# A helical minibinder for a Halobacteriovorax Lon N-terminal domain

The target is a Lon N-terminal domain-containing protein from Halobacteriovorax, and the sequence used may cover only one domain of it. Its site combines a group of strands with neighbouring helices and loops.

Target sequence: MSRPFLEELAYFSRDYYYPKMSKIVFIFPLPKISLQPGTRKPLNIFEPRYLQMVKDACAKNIPIALAYGLLEGDKAVESSCVSILHEALPHIHKTLCMGVPEVVQECADGSMVIMLPGKIKGKVTKVIDSSAPYIICEYEELLDQNELKPENILLLRRLKTQLEKWVSKTVKLECQKDILNPCLTQPCRIVGLYVELLIESPEIKQEILEMSDINDKIQYLIFNC

Starting binder, 80 residues: MERERKRRKVRRIAREIKRVFKELRERAEGDPELKKRFKGLLEWLEERIDRRLNGGIEDDYEDKLLTLLIFLIYLAPKAR

Co-folded model of the target and the binder:
């Protein structure tokens, strides 16, 4: 009950309007999982340190970024020791997508479900020394060029059609076009959802994320995937 | 006129989404863990749909529809 009202209050706090002297992000290292701009990703959070990270992010309005490619082997990602994670940071991809998490459900067993929006694309510049049980970094915001060139209009329509077909087979809703059509008006959202849902390779997802121009992303997807 | 047409479309979509989520909840009847997850997610979504439907349609309703779509994509295979 009170969680939905707190989310409404945070929405109306207008966090987007006050200036920040430095930009801070909390790092959630996950193997083979990343976040694309313009999308949203549901996550199950069960480890105490990441439960704390989500609570802190919501309270302070600080984004969480999903970090792909963190580690040789999965052991360091699963480590409860923050110092081991700090040793792995030179090996992560520094271009990340991030957003302030929304808590969807707090489960009886102490875990939670969150929705992580892909609102900000940034490049990690510095690890902040902290006693927190999770990694805190500074980042520089990256601004993508999302204006569609005329020669790529038909290519984007191909991606959109493939995405619509895939969703149709997966969801099987009578009203799905009424849900899909409003979601699929912006090139960034079409490309982001296509990569998120239809591309299996984490390496390709990361390569797309690192491109700054929507037109390059479209051409890459059409001609290489 | 454009605003009223959007409001009628959103109301129709909201009713269909509530119906689909109730159906997914019923399909999950044989899985107590999945049923609990659907209950919380359904309550969360329904409150957001009802609040926005009654409070007027803002320009960010596409983000709300995206949230609903994402949940449908991730939950529908699990309810089978």
């Amino acid at each position: 009950m009170s969680r939905p009202f707190l989310e409404e209050l945070a929405y109306f706090s207008r966090d987007y309007y006050y200036p920040k002297m430095s930009k801070i992000v909390f790092i959630f290292p996950l193997p083979k999982i990343s976040l694309q701009p313009g999308t949203r990703k549901p996550l199950n959070i069960f480890e105490p340190r990441y439960l704390q990270m989500v609570k802190d992010a919501c309270a302070k309005n600080i984004p969480i970024a999903l970090a792909y490619g963190l580690l040789e082997g999965d052991k360091a990602v699963e480590s409860s020791c923050v110092s081991i994670l700090h040793e792995a940071l030179p090996h992560i991809h520094k271009t990340l997508c991030m957003g302030v998490p929304e808590v969807v459900q707090e489960c009886a067993d102490g875990s939670m479900v969150i929705m992580l929006p892909g609102k900000i694309k940034g490049k990690v510049t510095k690890v902040i020394d902290s006693s927190a049980p999770y990694i805190i970094c500074e980042y520089e915001e990256l601004l993508d060029q999302n204006e569609l060139k005329p020669e790529n209009i038909l290519l984007l329509r191909r991606l959109k059609t493939q995405l619509e077909k895939w969703v149709s087979k997966t969801v099987k809703l009578e009203c799905q076009k009424d849900i899909l059509n409003p979601c699929l008006t912006q090139p960034c959202r079409i490309v982001g959802l296509y990569v998120e849902l239809l591309i299996e390779s984490p390496e390709i997802k990361q390569e797309i994320l690192e491109m700054s121009d929507i037109n390059d992303k479209i051409q890459y997807l059409i001609f290489n995937c | 006129m454009e605003r009223e047409r959007k409001r009628r479309k959103v109301r129709r979509i909201a009713r269909e989404i509530k119906r689909v989520f109730k159906e997914l909840r019923e399909r999950a009847e044989g899985d107590p863990e999945l049923k609990k997850r659907f209950k919380g997610l359904l309550e969360w979504l329904e409150e957001r749909i009802d609040r926005r439907l009654n409070g007027g349609i803002e320009d960010d309703y596409e983000d709300k529809l995206l949230t609903l779509l994402i949940f449908l994509i991730y939950l529908a295979p699990k309810a089978r």

The structures and binding outcomes here all came from computation, with no measurement behind them.

In the starting model, binder helix 1 lay along target residues 173–179, and helix 2 met the strand carrying target Val104. Helix 3 spanned both parts of the site, from target Arg40 and Pro42 to Trp166 and Leu193. Each step mutated the running best and was compared with it.

## Helices 2 and 3 beside the target's strands

The first step, R52K, left predicted affinity essentially unchanged. Neither arginine nor lysine held a lasting target contact from this helix 2 position, so the exchange of positive side chains probably mattered little. The starting design remained the running best.

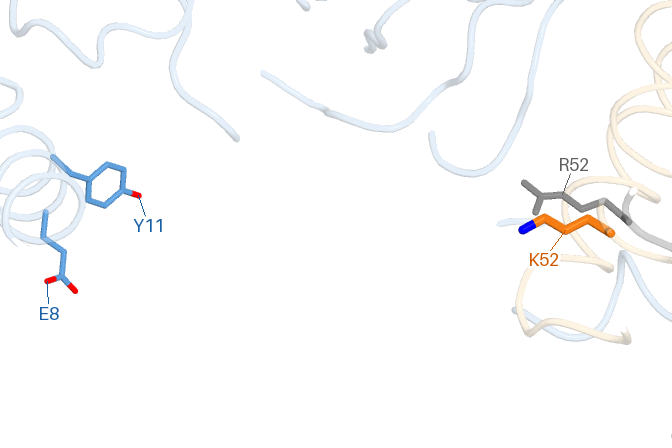
R52K near target Glu8 and Tyr11, with the old side chain gray, the new one orange and target residues blue. Only one of the repeated predictions is pictured each time, with dashes for its possible hydrogen bonds; the text goes by what most predictions agree on, which may be fewer bonds.

With I70V + Y74W in helix 3, computed binding went up. The smaller Val70 kept the isoleucine's contacts with target Pro42 and Met115 and added Arg40. Binder Tyr74 had rested against target Pro42, while tryptophan also reached Asn44 and Val113. Its broader ring may cover the strand surface more fully, although neither mutation was tested alone. Both were carried forward.

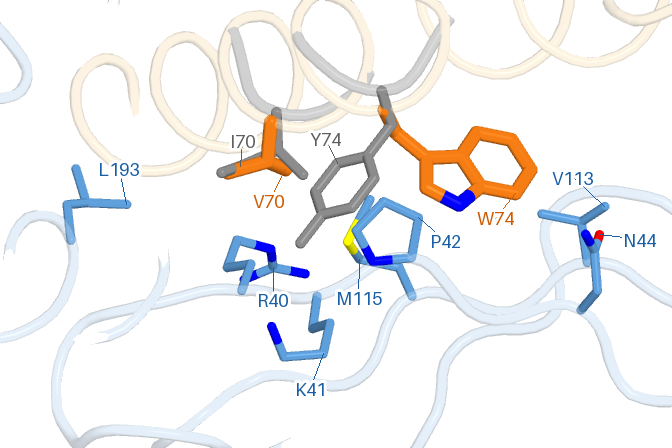
I70V + Y74W among target Arg40, Pro42, Asn44, Val113 and Met115.

R48K + E62R had a neutral predicted effect and was not kept. Binder position 48, in helix 2, only grazed target Glu102 before and after. In helix 3, Glu62 had made a hydrogen bond to target Gln186 and a salt bridge with Arg189, and arginine made neither. Those polar contacts therefore appeared dispensable.

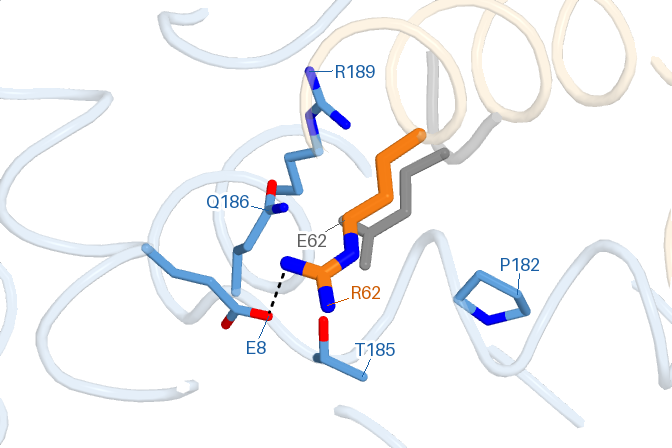
E62R beside target Pro182, Gln186 and Arg189.

Predicted affinity also held level with V20Y + E23R + L41W + W44F. In helix 1, Tyr20 traded target Cys175 and Ile179 for Leu173, while Arg23 replaced an acid near target Glu174 and hydrogen-bonded to the Lys172 backbone. In helix 2, Trp41 reached target Val113 but gave up the leucine's Val104 contact and backbone bond to Gln105. Binder Phe44 stayed against target Val104 and added Gln105. Gains and losses may have cancelled, and the running best stood.

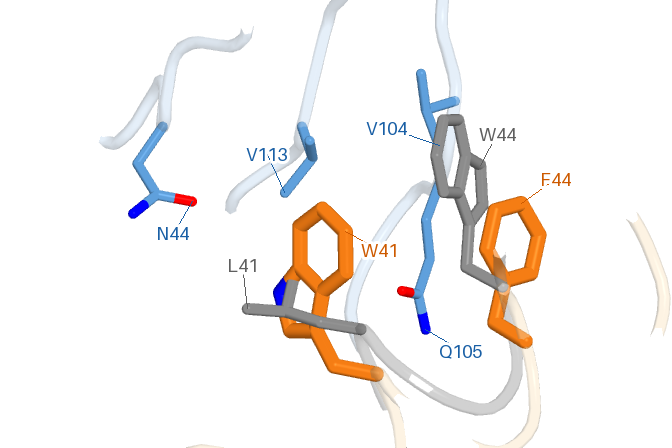
L41W + W44F near target Val104, Gln105 and Val113, with the old binder superimposed on the new pose.

## The centre of helix 3 and its flanks

The predicted effect of V20L + E23H + D63L + L66E was negative. Binder Leu66 had sat among target Thr39, Arg40, Arg189 and Leu193, whereas glutamate engaged only Arg40, through a salt bridge. Leu63 could not replace the aspartate's salt bridge with target Arg189. In helix 1, Leu20 moved from target Cys175 and Ile179 to Leu173, which His23 hardly reached. The binder shifted, plausibly because the polar and nonpolar roles in helix 3 had been swapped, and the set was dropped.

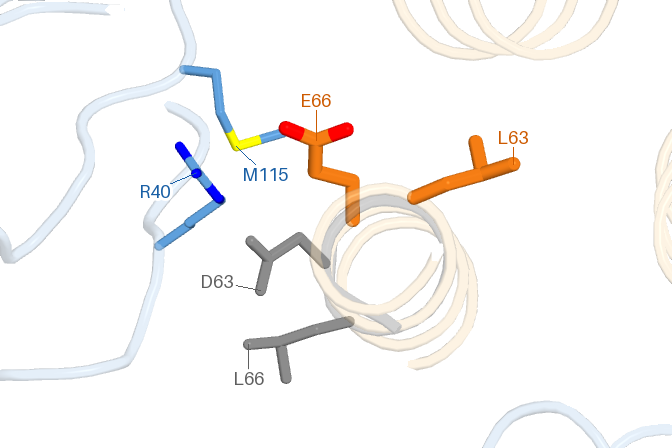
L66E + D63L near target Arg40 and Met115, with the old binder superimposed on the new pose.

Computed binding fell sharply with R48E + L65S + L68K + F71R, which was discarded. Binder Leu65 had touched target Pro182, Leu68 had touched Ile179, and Phe71 had covered Pro42, Val104 and Met115. The variant could not be placed reliably, so its new contacts were unknown. Polar or charged groups on these nonpolar surfaces were a likely cause, though binder Glu48 also brought an acid near target Glu102.

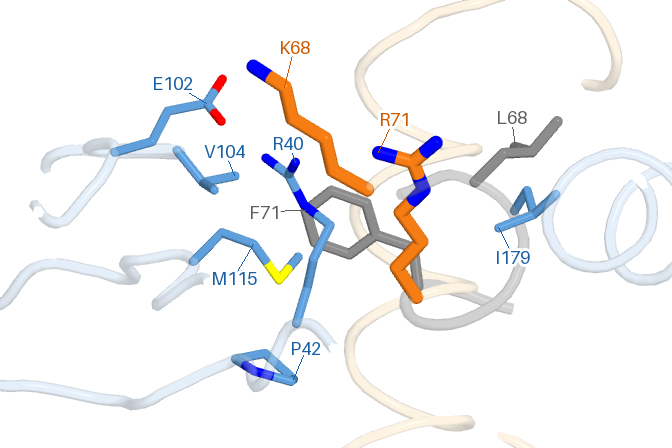
F71R + L68K with target Pro42, Val104, Met115 and Ile179.

E23K made no appreciable difference to predicted affinity and was not kept. Binder Glu23 had leaned on target Leu173, close to the like-charged Glu174. Lysine removed that possible repulsion but found no stable partner, suggesting that charge at this helix 1 position counted for little.

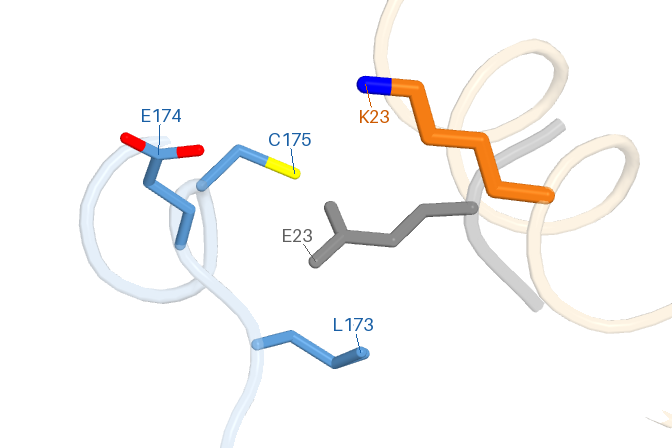
E23K beside target Leu173, Glu174 and Cys175.

Predicted affinity was higher with R48Y, which joined the running best. Like the arginine, the tyrosine only brushed target Glu102, so its own contacts did not explain the gain. Elsewhere, binder Arg52 formed a salt bridge with target Glu102, Arg37 hydrogen-bonded to Asn44, and Ile17 met Ile179, while some other contacts lapsed. The benefit may have been indirect, through the seating of helix 2.

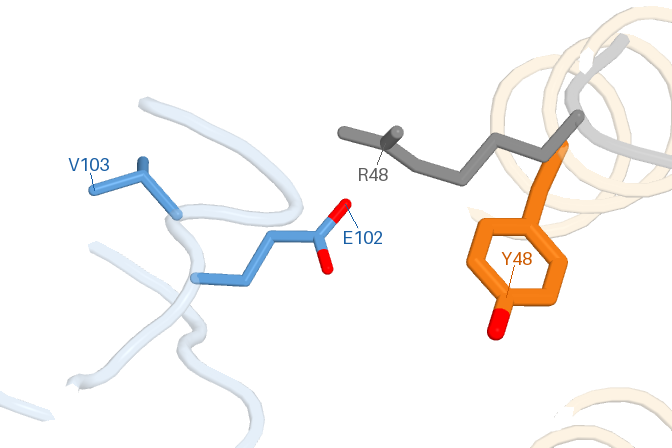
R48Y next to target Glu102 and Val103.

I13L + V20L + L41E + D63Y had a strongly negative predicted effect and was set aside. Binder Asp63 had formed salt bridges with target Arg40, Lys119 and Arg189, which a bulky, neutral tyrosine could not reproduce. Binder Ile13 and Val20 had touched target Ile179 and Leu173, respectively, and Leu41 had skimmed Val104 and Gln105. Losing the acid was a plausible cause, but no dependable model emerged and the mutations were not separated.

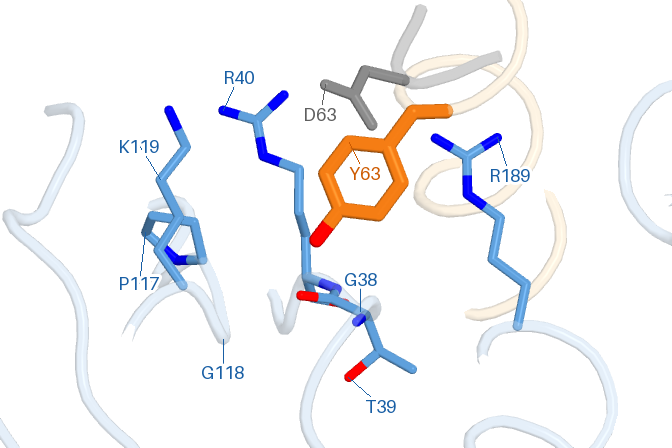
D63Y near target Arg40, Lys119 and Arg189.

## The target's helical face

Computed binding rose with K9N + L66F + P77R, and all were carried forward. Binder Lys9 had lacked a regular partner, whereas asparagine hydrogen-bonded to the backbone of target Asp178 and touched Ile179. Phe66 kept the leucine's contacts with target Thr39, Arg189 and Leu193, exchanging Arg40 for Cys183. At the end of helix 3, Arg77 lay against target Trp166, where proline had only just reached Thr170. A larger nonpolar group in the pocket and a long side chain beside the tryptophan could both have helped, but their shares were unknown.

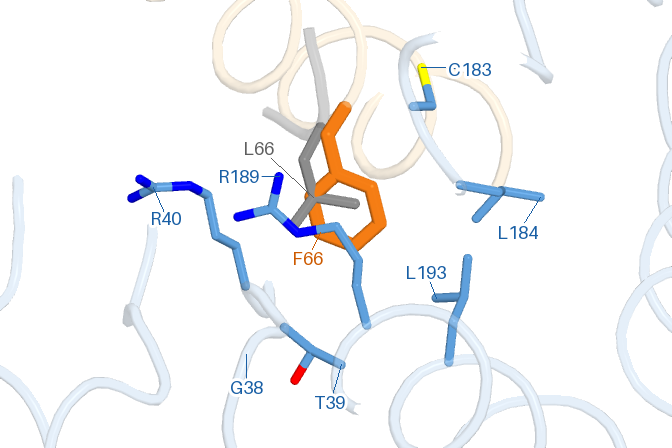
L66F among target Thr39, Arg40, Cys183, Arg189 and Leu193.

R15Y + R37Y + F66R gave much lower predicted affinity and was not adopted. It removed binder Arg15's salt bridge with target Glu174, Arg37's contact with Cys107, and the ring of Phe66 from its pocket. No trustworthy pose was found. Arginine at binder position 66 would put a positive charge beside target Leu193 and Arg189, a likely mismatch, although the tyrosines may have contributed.

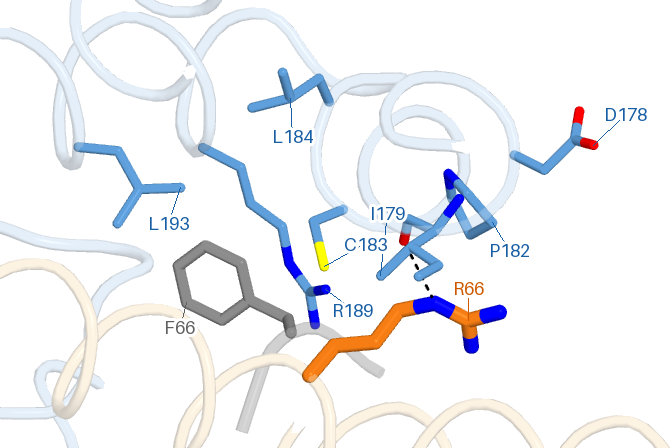
F66R with target Cys183, Leu184, Arg189 and Leu193.

For R12N + I13V + E23T + K36A, the predicted effect was positive, giving a new running best. Binder position 12 moved from target Cys175 to Ile179, and Val13 made only slight contact where isoleucine had pressed on Leu173 and Ile179. Binder position 23 stayed free, and position 36 stayed marginal to target Gln105. Meanwhile, binder Asn9 left target Asp178 for Pro182, Glu16 met Ile179, and Arg19 hydrogen-bonded to the Val171 backbone. Shorter side chains may have let helix 1 settle differently, but no single mutation could be credited.

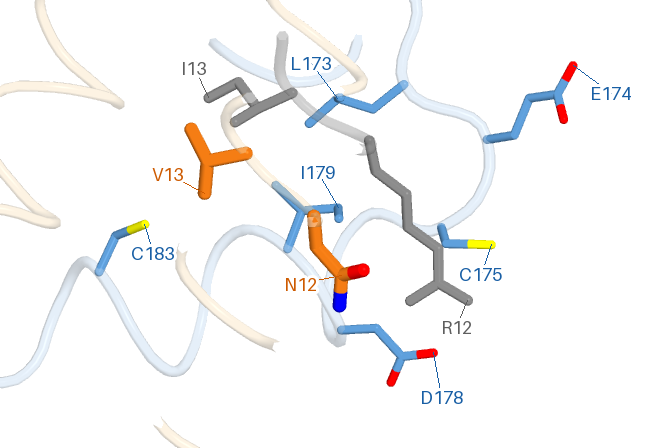
R12N + I13V near target Leu173, Cys175, Ile179 and Cys183.

## Interface edges and the position 66 pocket

Computed binding went down with A76K, so alanine stayed. Near the end of helix 3, lysine kept the alanine's contact with target Val171 and added Thr170. However, helix 1 rearranged, with binder Asn9 returning to target Asp178 and both Asn12 and Glu16 leaving Ile179. A long, charged side chain may fit poorly against this small nonpolar patch.

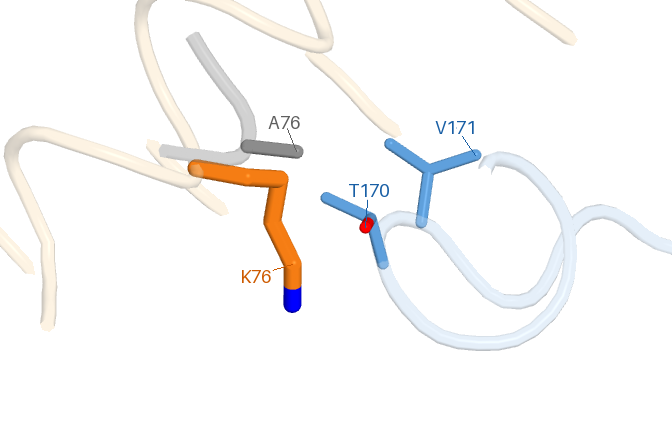
A76K against target Thr170 and Val171.

Y48K lowered predicted affinity and was dropped. The lysine formed a salt bridge with target Glu102, which tyrosine had scarcely touched, while binder Arg19 lost its bond to the target Val171 backbone. Tyrosine had now outranked both arginine and lysine here, for reasons its direct contacts did not reveal. Exposed salt bridges often add little because water competes for both charges.

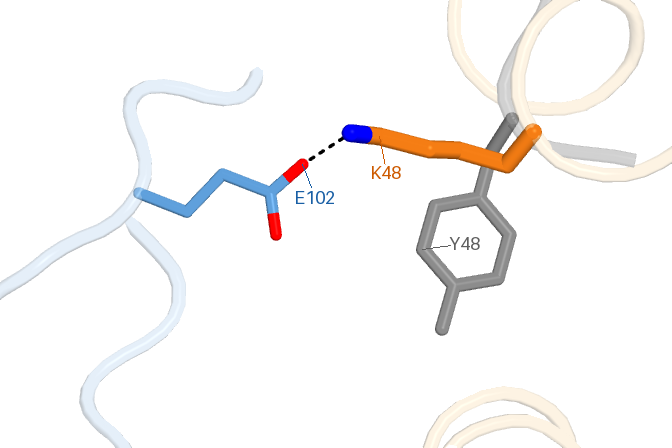
Y48K beside target Glu102.

Predicted affinity was far lower with N9S + R37E + Y61N + F66D, and the running best was retained. Binder Asn9 had touched target Pro182, with Tyr61 just within reach of it. Binder Arg37 had formed a salt bridge with target Asp109, which glutamate would tend to repel. Aspartate at binder position 66 removed the ring lying against target Thr39, Leu184, Arg189 and Leu193. Either new acid could have been costly, but the pose was too uncertain to interpret.

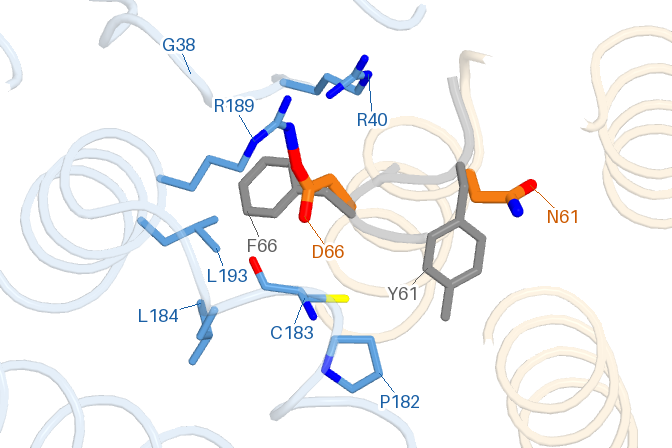
F66D + Y61N near target Pro182, Leu184, Arg189 and Leu193.

## The overall interface

The best design combined I70V + Y74W, R48Y, K9N + L66F + P77R and R12N + I13V + E23T + K36A. Its predicted binding was far better than that of the start, and its interface was modelled with confidence.

Final binder: MERERKRRNVRNVAREIKRVFKTLRERAEGDPELKARFKGLLEWLEEYIDRRLNGGIEDDYEDKLFTLLVFLIWLARKAR

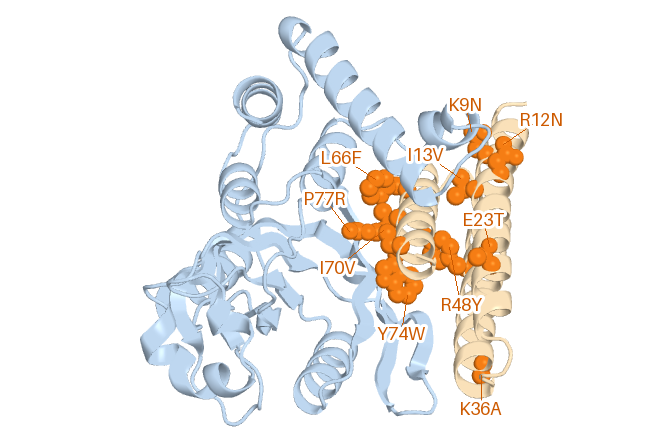
The final complex, with the target pale blue, the binder pale orange and side chains that differ from the start as orange spheres.

The predictions favored an interface carried by a largely nonpolar face of helix 3. Binder Phe66 lay against target Thr39, Leu184, Arg189 and Leu193, supported by Leu65 and Leu69 around target Cys183 and Ile73 against Val167 and Leu197. Over target Pro42, the favored pairing was a compact Val70 with a broad aromatic Trp74. Binder Asp63 supplied an acid for target Arg40 and Arg189, and the long Arg77 met target Trp166.

At the edges, the models favored alanine over lysine at binder position 76 and tyrosine over a basic residue at 48. They also retained binder Trp44 against target Val104, Arg37 opposite Asp109, and short side chains at 9, 12 and 13 near target Ile179 and Pro182.

The main thing to avoid was charge on the nonpolar face of helix 3. Every variant with a charged residue at binder position 66, or without Asp63, had lower predicted affinity, though each also carried other mutations. An added contact or salt bridge was not enough by itself to raise computed binding.